# Reading an Interface: Binder Substitutions Against 5-Formyltetrahydrofolate Cyclo-Ligase

The target is 5-formyltetrahydrofolate cyclo-ligase from Porphyromonas, an enzyme of folate metabolism. The sequence used may be one domain of it.

Target sequence: MLSPEERDERSARACRSLYEKFLRDRQEQSVGLFMSMKNEVQTAALISILRAEGSRRLLVPRCDDGETIRFYPMGDISGYELSGYGIPEPTCPIEDEEVPELLVVPGVAFGRRDGSRVGHGVGYYDRYLAKHASELRLVVGLGLEFQIFDTVPTDPHDYPLEGLAWEDDTALCGPSR

The site is mixed. Val108, Ala109, Val118, Phe146, Phe149 and Pro153 offer greasy surface; Arg10, Arg127, Glu145 and Asp155 carry charge; His120 and Gly121 lie in a loop between them. The binder is a 75-residue miniprotein that meets this site with its first helix, its third helix and its C-terminal tail.

Starting binder: MSREEKRKEYLEEALEKYEELIEENGDKEEIEEIKEEFEELKEEGVDGFEMLKVIKKLLKAIKKNPGSKELVKNL

In silico complex, binder last:
Amino acid sequence: MLSPEERDERSARACRSLYEKFLRDRQEQSVGLFMSMKNEVQTAALISILRAEGSRRLLVPRCDDGETIRFYPMGDISGYELSGYGIPEPTCPIEDEEVPELLVVPGVAFGRRDGSRVGHGVGYYDRYLAKHASELRLVVGLGLEFQIFDTVPTDPHDYPLEGLAWEDDTALCGPSR
Amino acid sequence: MSREEKRKEYLEEALEKYEELIEENGDKEEIEEIKEEFEELKEEGVDGFEMLKVIKKLLKAIKKNPGSKELVKNL
Repeated sequence: MLSPEERDERSARACRSLYEKFLRDRQEQSVGLFMSMKNEVQTAALISILRAEGSRRLLVPRCDDGETIRFYPMGDISGYELSGYGIPEPTCPIEDEEVPELLVVPGVAFGRRDGSRVGHGVGYYDRYLAKHASELRLVVGLGLEFQIFDTVPTDPHDYPLEGLAWEDDTALCGPSR
Repeated sequence: MSREEKRKEYLEEALEKYEELIEENGDKEEIEEIKEEFEELKEEGVDGFEMLKVIKKLLKAIKKNPGSKELVKNL
């Protein structure tokens, strides 16, 4: 649907809106960022902004056991190894795991009224959010405009996101934590 | 192209992607029923919320099939 050039341009605008609304003036010292697949919103621009800022720890996910993700310092991306599924993963020891203070989550679709999210079906982020709800300070969905709906179908116990960002726009989706 | 047209196009692409993943490893009858439901909704011209319900059914089918979890990990 989108050319790589249009995808990247729109992704950069979405990343900038997320940064300006949810990070620029906030105190969170660590940020969890997903590694984008080809057909997802690209997080590269947000990584670049945060690296230029230089004041925060950037964390990326790794699936260590086939069922769960943990977050690790991003480090030097040139040293990453591909998982058995073709997704770049950090190679640092498991002892370096950290729970991010602000977590940027992917999804198929997001509901701007209530912060609901339709994930990719396997449940990695759903389980992570449920396990770490008391530790996470802010969870923000990042997407492109056509992934943002007024409402999306939900299940019991879904984690409501606190915010959403897309090209040139954002939503606050519930009580601040 | 309007925002709603882009949303519907996106949802069609998502259905096709997940459908392909499940067809190699999943319950053919369940997948066919989901495909029929999606086409009916598309012909009726319903909004993206209703089409997203069908995408969610497909994603749940991935969770129920032991082999589908491995297949989704290759996205």

Structures and outcomes alike are computed, not measured: each binding change reflects how favourably a structure prediction model rates that variant's interface. Each design below alters the parent sequence, meaning the best one so far.

## Lys6 to Phe and Lys73 to Val

Lys6, on the binder's first helix, sits near the target's Arg10, which has the same charge. Lys73, in the tail, only grazes the target's Tyr85, Ile87 and Tyr124. Would you expect replacing both lysines with greasy residues to destabilise the binder–target complex?

No, predicted stability stays about the same, and the parent sequence is kept. Phe6 now rests against the target's Met1, Leu2 and Phe146, while Val73 makes only glancing contacts. The new greasy contact at position 6 may be offset by the loss of Lys56's hydrogen bond to the backbone of Pro153.

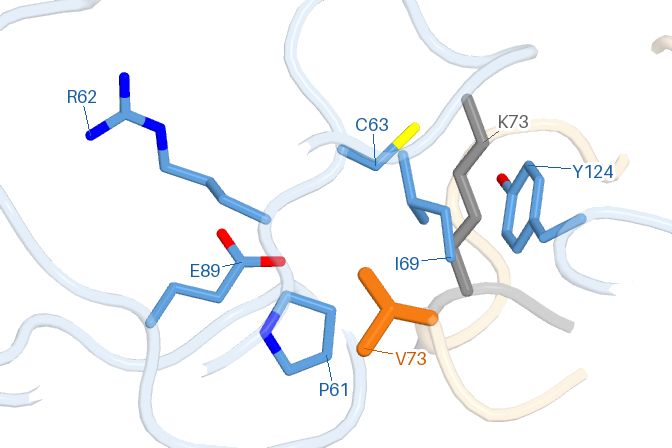
Close-up of Lys73 to Val, with the old side chain gray, the new one orange, and target residues including Glu89 and Tyr124 blue. Here and below, any dashes link polar atoms that lie close in one sampled model; the text counts only contacts that most of the models share.

## Leu11 to His and Leu52 to Ile

Leu11, on the first helix, covers the target's Phe149. Leu52, on the third, nestles among Ala109, Val118, Phe149, Val152 and Pro153. What is the expected binding outcome of changing both?

Much diminished binding is predicted, so the parent sequence stands. The model finds no placement it trusts, so the new contacts cannot be read. Histidine is more polar than leucine, which probably suits Phe149 poorly, but the two substitutions cannot be separated here.

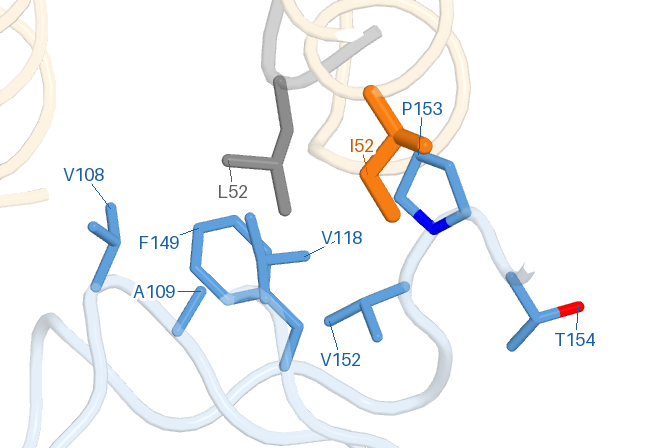
Close-up of Leu52 to Ile, with the target's Ala109, Val118, Phe149 and Pro153 among the residues drawn.

## Tyr18 to Trp, Lys63 to Pro and Glu70 to Arg

Tyr18, on the first helix, hydrogen-bonds to the target's His120. Lys63, on the third, lies against Gly121. Glu70, in the tail, has no lasting contact. In which direction does this trio push binding?

Nowhere, by prediction; it stays put, and so does the parent sequence. Trp18 swaps the hydrogen bond for packing against His120, so one aromatic residue seems able to stand in for another. Pro63 and Arg70 hold no steady contact, while the tail gains some: Lys73 reaches Cys63, and Asn74 bonds to the backbone of Met35.

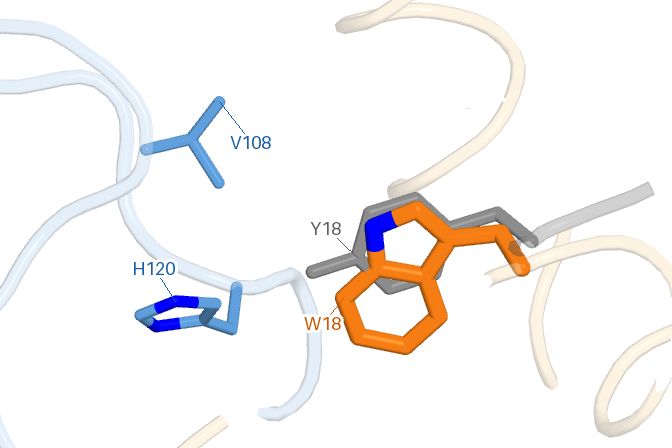
Close-up of Tyr18 to Trp, with the target's Val108 and His120.

## Glu13 to Leu and Asn74 to Phe

Glu13, on the first helix, lies against the target's Met1. Asn74, near the end of the tail, has no steady partner. Would you expect two greasy replacements to destabilise the complex?

No, the predicted stability is about the same, and neither substitution is carried forward. Leu13 still covers Met1, and Phe74 finds Met37. The added contact appears to be worth little, perhaps because it lies out on the tail.

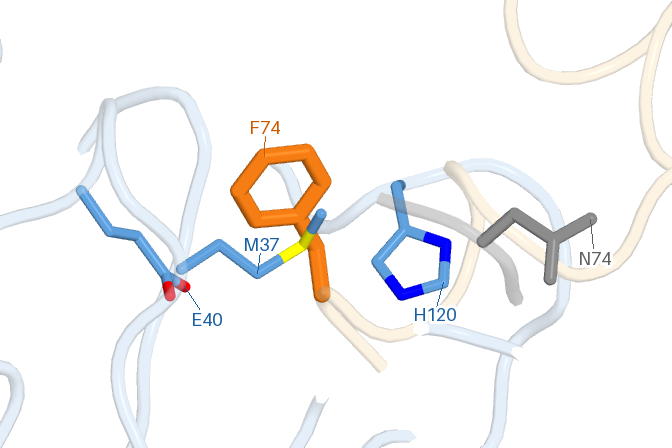
Close-up of Asn74 to Phe, with the target's Met37, Glu40 and His120.

## Arg3 to Leu and Val72 to Met

Arg3, at the start of the first helix, forms a salt bridge with the target's Glu145 and packs along it. Val72, in the tail, touches Val122. What is the expected binding outcome of giving up the charge and lengthening the valine?

Improved binding is predicted, and both substitutions enter the parent sequence. Leu3 still lies against Glu145 and adds Phe146; Met72 keeps Val122 and adds His120. Broader greasy contact probably outweighs the lost salt bridge, though the pair cannot be credited separately.

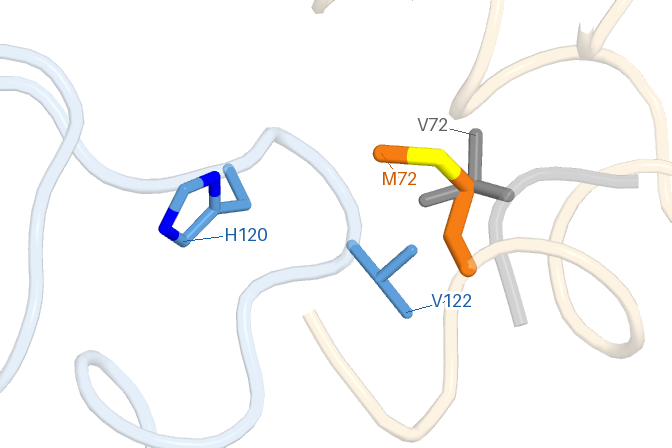
Close-up of Val72 to Met, with the target's His120 and Val122.

## Leu52 to Phe and Lys63 to Ala

In the new parent sequence, Leu52 packs against the target's Ala109, Phe149, Val152 and Pro153. Lys63, further along the third helix, sits near Arg127, another positive charge. In which direction does this pair push binding?

Sharply downward, according to the prediction, and the parent sequence is kept. Phe52 holds Ala109, Phe149 and Pro153 but loses Val152, and Ala63 only skims Gly121 and Val122. Elsewhere, Leu11 loses Phe149 and Tyr18 loses its bond to His120. The larger phenylalanine may be too bulky for the space leucine fills.

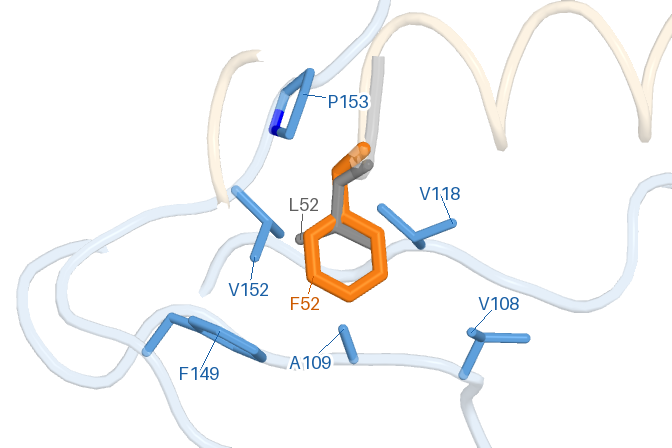
Close-up of Leu52 to Phe, with the target's Ala109, Phe149, Val152 and Pro153 among the residues drawn.

## Leu11 to Val and Phe49 to Pro

Leu11 covers the target's Phe149. Phe49, on the third helix, spreads over Thr151, Val152 and Pro153. Would you expect trimming one and replacing the other with proline to destabilise the complex?

Yes, a large loss of stability is predicted, and the parent sequence remains. Val11 barely reaches Phe149, and Pro49 touches Phe149 in place of its three former partners. Both replacements are smaller, which likely leaves greasy surface uncovered; proline also tends to disrupt helices.

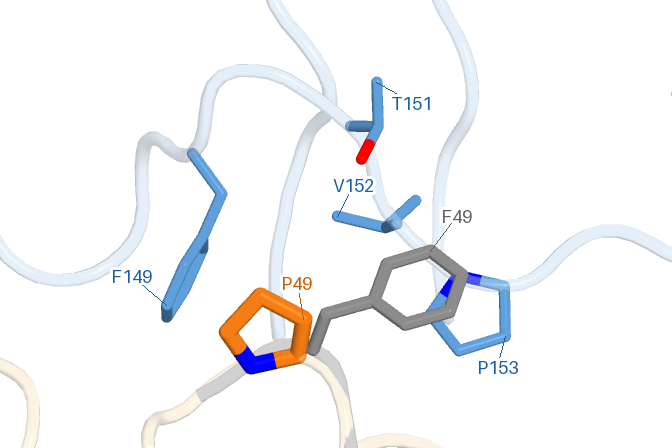
Close-up of Phe49 to Pro, with the target's Phe149, Thr151, Val152 and Pro153.

## Tyr10 to Leu and Leu71 to Met

Tyr10, on the first helix, packs against the target's Val108, Phe146 and Gln147, and hydrogen-bonds to Gln147 and to the backbone of Val108. Leu71, in the tail, has no steady contact. What is the expected binding outcome?

Strongly diminished binding is predicted, so neither substitution is kept. Leu10 retains only Phe146, and Met71 just brushes Tyr85. Leucine has no hydroxyl group and cannot replace tyrosine's hydrogen bonds, which is a probable part of the loss.

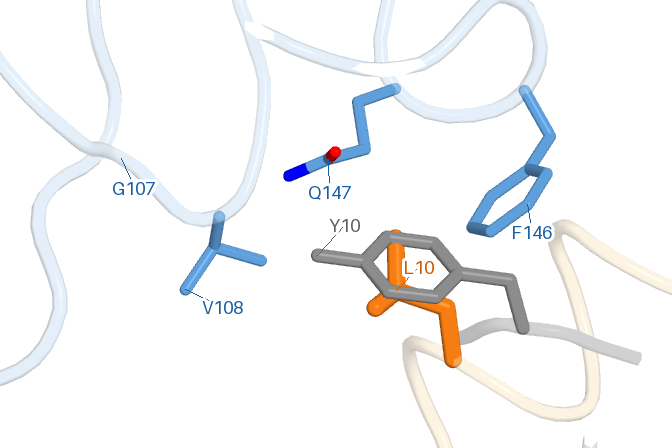
Close-up of Tyr10 to Leu, with the target's Gly107, Val108, Phe146 and Gln147.

## Phe49 to Val, Leu59 to Thr and Asn74 to Ile

Phe49 covers the target's Thr151, Val152 and Pro153. Leu59, also on the third helix, lies on His120 and Gly121. Asn74 skims Met37, Tyr85 and Ile87. In which direction do these three push binding?

Downward, by prediction, and the parent sequence is unchanged. Val49 shifts to Phe149 and loses all three former partners. Thr59 keeps both of its contacts, and Ile74 grazes only Met37. Valine's smaller, non-aromatic side chain probably covers less at position 49, but the trio shares the result.

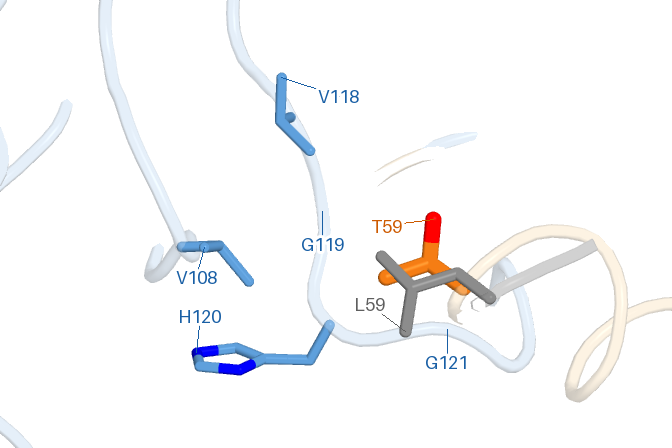
Close-up of Leu59 to Thr, with the target's Val108, Val118, Gly119, His120 and Gly121.

## Glu70 to Asn and Leu75 to Tyr

Glu70 touches nothing steadily. Leu75, the binder's last residue, brushes the target's Met37, Glu40 and His120. Would you expect these tail substitutions to destabilise the complex?

No, stability is predicted to stay about the same, and the parent sequence goes on as before. Asn70 remains without a partner, and Tyr75 settles against Ile87. The end of the chain seems to accept different side chains.

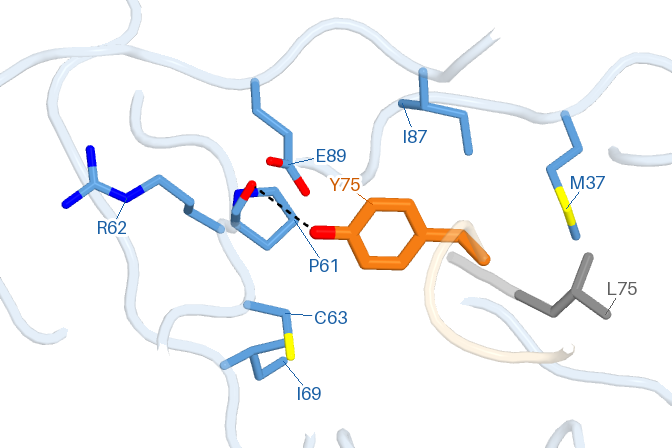
Close-up of Leu75 to Tyr, with the target's Met37, Ile87 and Glu89 among the residues drawn.

## Arg7 to Gln and Met51 to Leu

Arg7, on the first helix, packs on the target's Phe146 and Phe149 and hydrogen-bonds to the backbone of Ile148. Met51, on the third helix, has no steady target contact. What is the expected binding outcome of this pair?

Improved binding is predicted, and both substitutions join the parent sequence. Gln7 repeats every contact Arg7 made, and Leu51 still touches nothing steadily. The contacts therefore do not explain the gain; they show only that position 7 does its work without a positive charge.

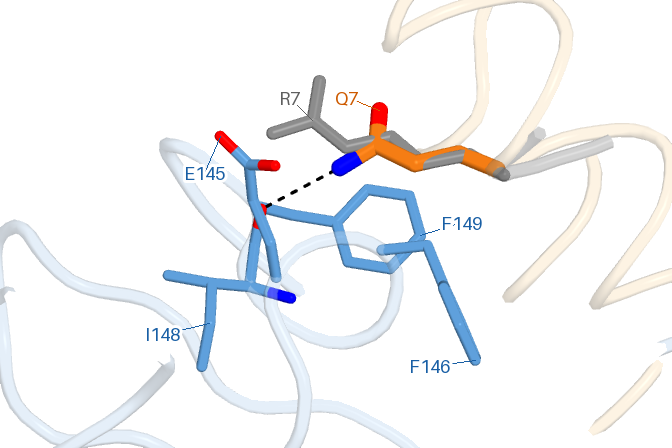
Close-up of Arg7 to Gln, with the target's Glu145, Phe146, Ile148 and Phe149.

## Gln7 to Met and Tyr18 to Gln

Gln7 holds the target's Phe146, Phe149 and the backbone of Ile148. Tyr18 packs on Val108 and hydrogen-bonds to His120. In which direction does this pair push binding?

Steeply downward, the prediction says, and the parent sequence keeps Gln7 and Tyr18. Met7 still covers both phenylalanines but loses the hydrogen bond, as a greasy side chain would. Gln18 keeps His120 but not Val108. Tyr10 and Leu11 also lose contacts, so the damage spreads along the helix.

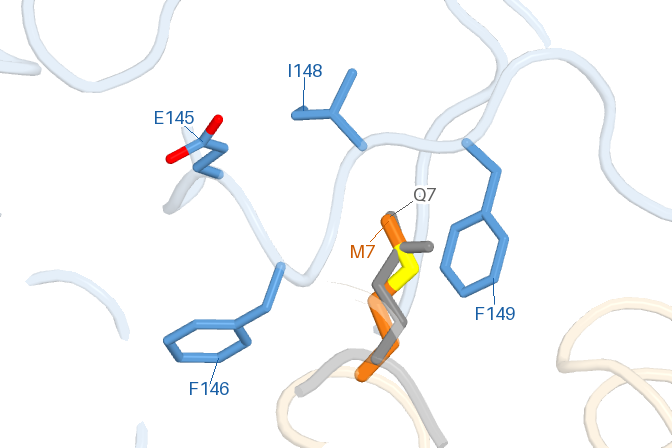
Close-up of Gln7 to Met, with the target's Glu145, Phe146, Ile148 and Phe149.

## Lys56 to Arg and Leu75 to Tyr

Lys56, on the third helix, forms a salt bridge with the target's Asp155, packs on Val118 and Pro153, and hydrogen-bonds to the backbone of Pro153. Leu75 lies on Met37. Would you expect this pair to destabilise the complex?

No, predicted stability is about the same, and the parent sequence is retained. Arg56 keeps the salt bridge and adds Thr154 but loses the hydrogen bond; Tyr75 adds Glu40 and His120. Either positive side chain can evidently pair with Asp155 in the model.

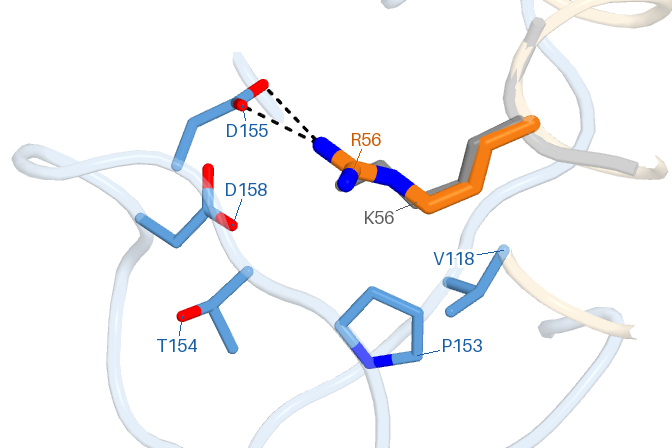
Close-up of Lys56 to Arg, with the target's Val118, Pro153, Thr154, Asp155 and Asp158.

## Gln7 to Glu, Glu13 to Lys and Lys53 to Met

Gln7 has the partners already described. Glu13 lies on the target's Met1, and Lys53, on the third helix, lies on Pro153. What is the expected binding outcome of altering all three?

Greatly diminished binding is predicted, and none of the three is adopted. The model gives no reliable placement, so no new contacts can be described. Glu7 would bring negative charge near the target's Glu145, a plausible problem, but nothing here isolates it.

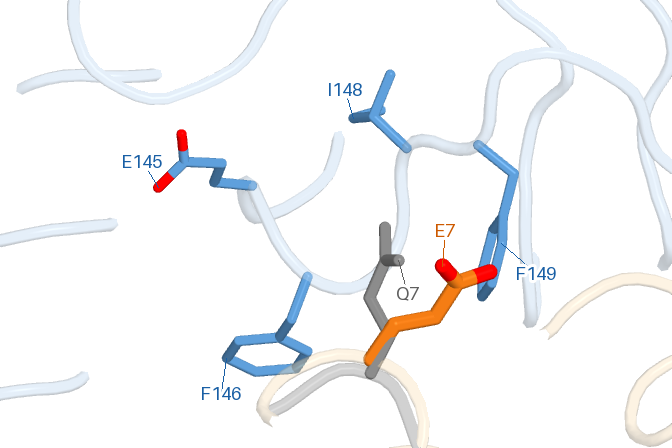
Close-up of Gln7 to Glu, with the target's Glu145, Phe146, Ile148 and Phe149.

## Ile22 to Leu, Gly48 to Ala and Ala61 to Leu

Gly48, on the third helix, just grazes the target's Phe149. Ile22, on the first helix, and Ala61, on the third, have no steady target contact. In which direction do these three push binding?

Upward, by prediction, and all three become part of the parent sequence. Ala48 now packs on Phe149, while Leu22 and Leu61 still make no steady contact. The small greasy addition at position 48 may help, though the trio shares the credit and a few contacts made by Lys56 and the tail disappear.

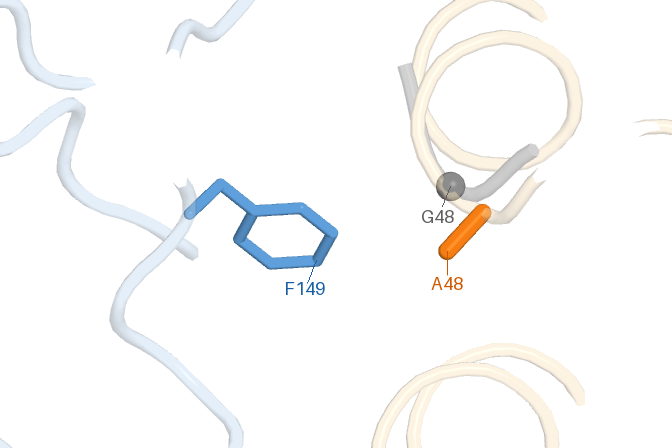
Close-up of Gly48 to Ala, with the target's Phe149.

## Ala14 to Glu and Ser68 to Pro

Ala14, on the first helix, and Ser68, in the tail, both lack steady contact with the target. Would you expect changing them to destabilise the complex?

Yes, some loss of stability is predicted, and the parent sequence stays as it is. Glu14 now brushes Val108, a poor match for a charged side chain, and Pro68 touches nothing. Lys56 gains Val118 but loses its hydrogen bond to the backbone of Pro153. Which substitution matters more is unresolved.

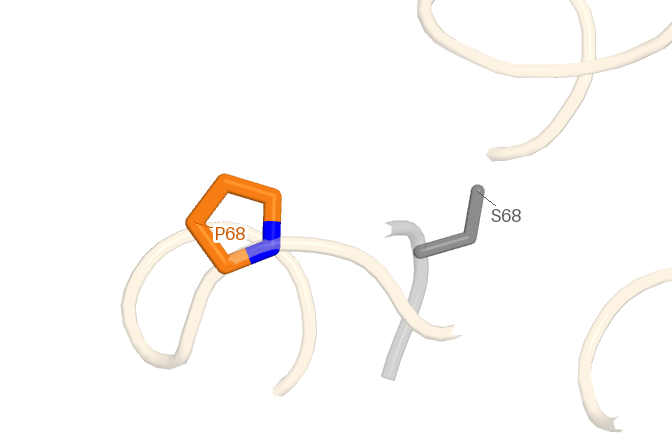
Close-up of Ser68 to Pro, with no target residue close enough to be drawn.

## The best design

The best design overall carries Leu3, Gln7, Leu22, Ala48, Leu51, Leu61 and Met72, and its predicted binding is far better than that of the starting binder.

Final binder: MSLEEKQKEYLEEALEKYEELLEENGDKEEIEEIKEEFEELKEEGVDAFELLKVIKKLLKLIKKNPGSKELMKNL

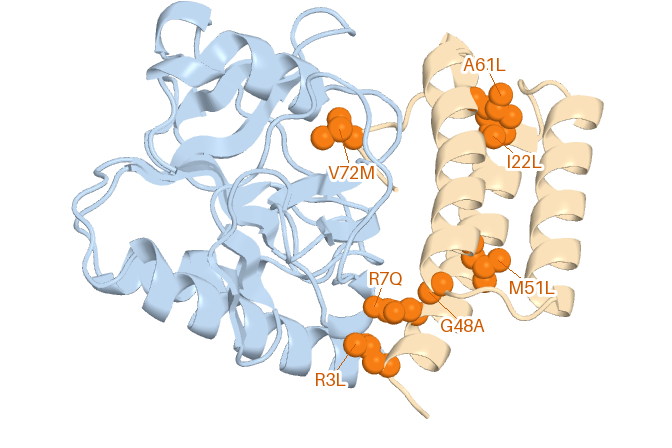
The whole final complex, with the target pale blue, the binder pale orange, and side chains that differ from the start shown as orange spheres.

## What this target wants from a binder

The predictions favor a greasy core with a few well-placed polar contacts. Leu11 and Leu52 meet Phe149 and its neighbours, and every replacement tried at either position comes with a large predicted loss, though always alongside another substitution. Phe49 looks best left large and aromatic: proline and valine both appear in weaker designs. Ala48 adds a small greasy contact with Phe149.

Tyr10 should probably stay, since it combines packing with hydrogen bonds. Position 7 favors a neutral polar side chain that reaches the backbone of Ile148; methionine and glutamate both appear in much weaker designs. Position 56 wants a positive charge for Asp155, and lysine or arginine serves. Lys60 pairs with Asp155 too, but is never tested. At position 3, leucine is favored over arginine, in company with Met72.

The tail is more forgiving, with position 75 accepting leucine or tyrosine. What to avoid, on this evidence, is resizing the leucines that face Phe149, shrinking Phe49, or placing an acid beside Val108 or Glu145. The last two warnings are tentative, because each rests on a single design with several substitutions.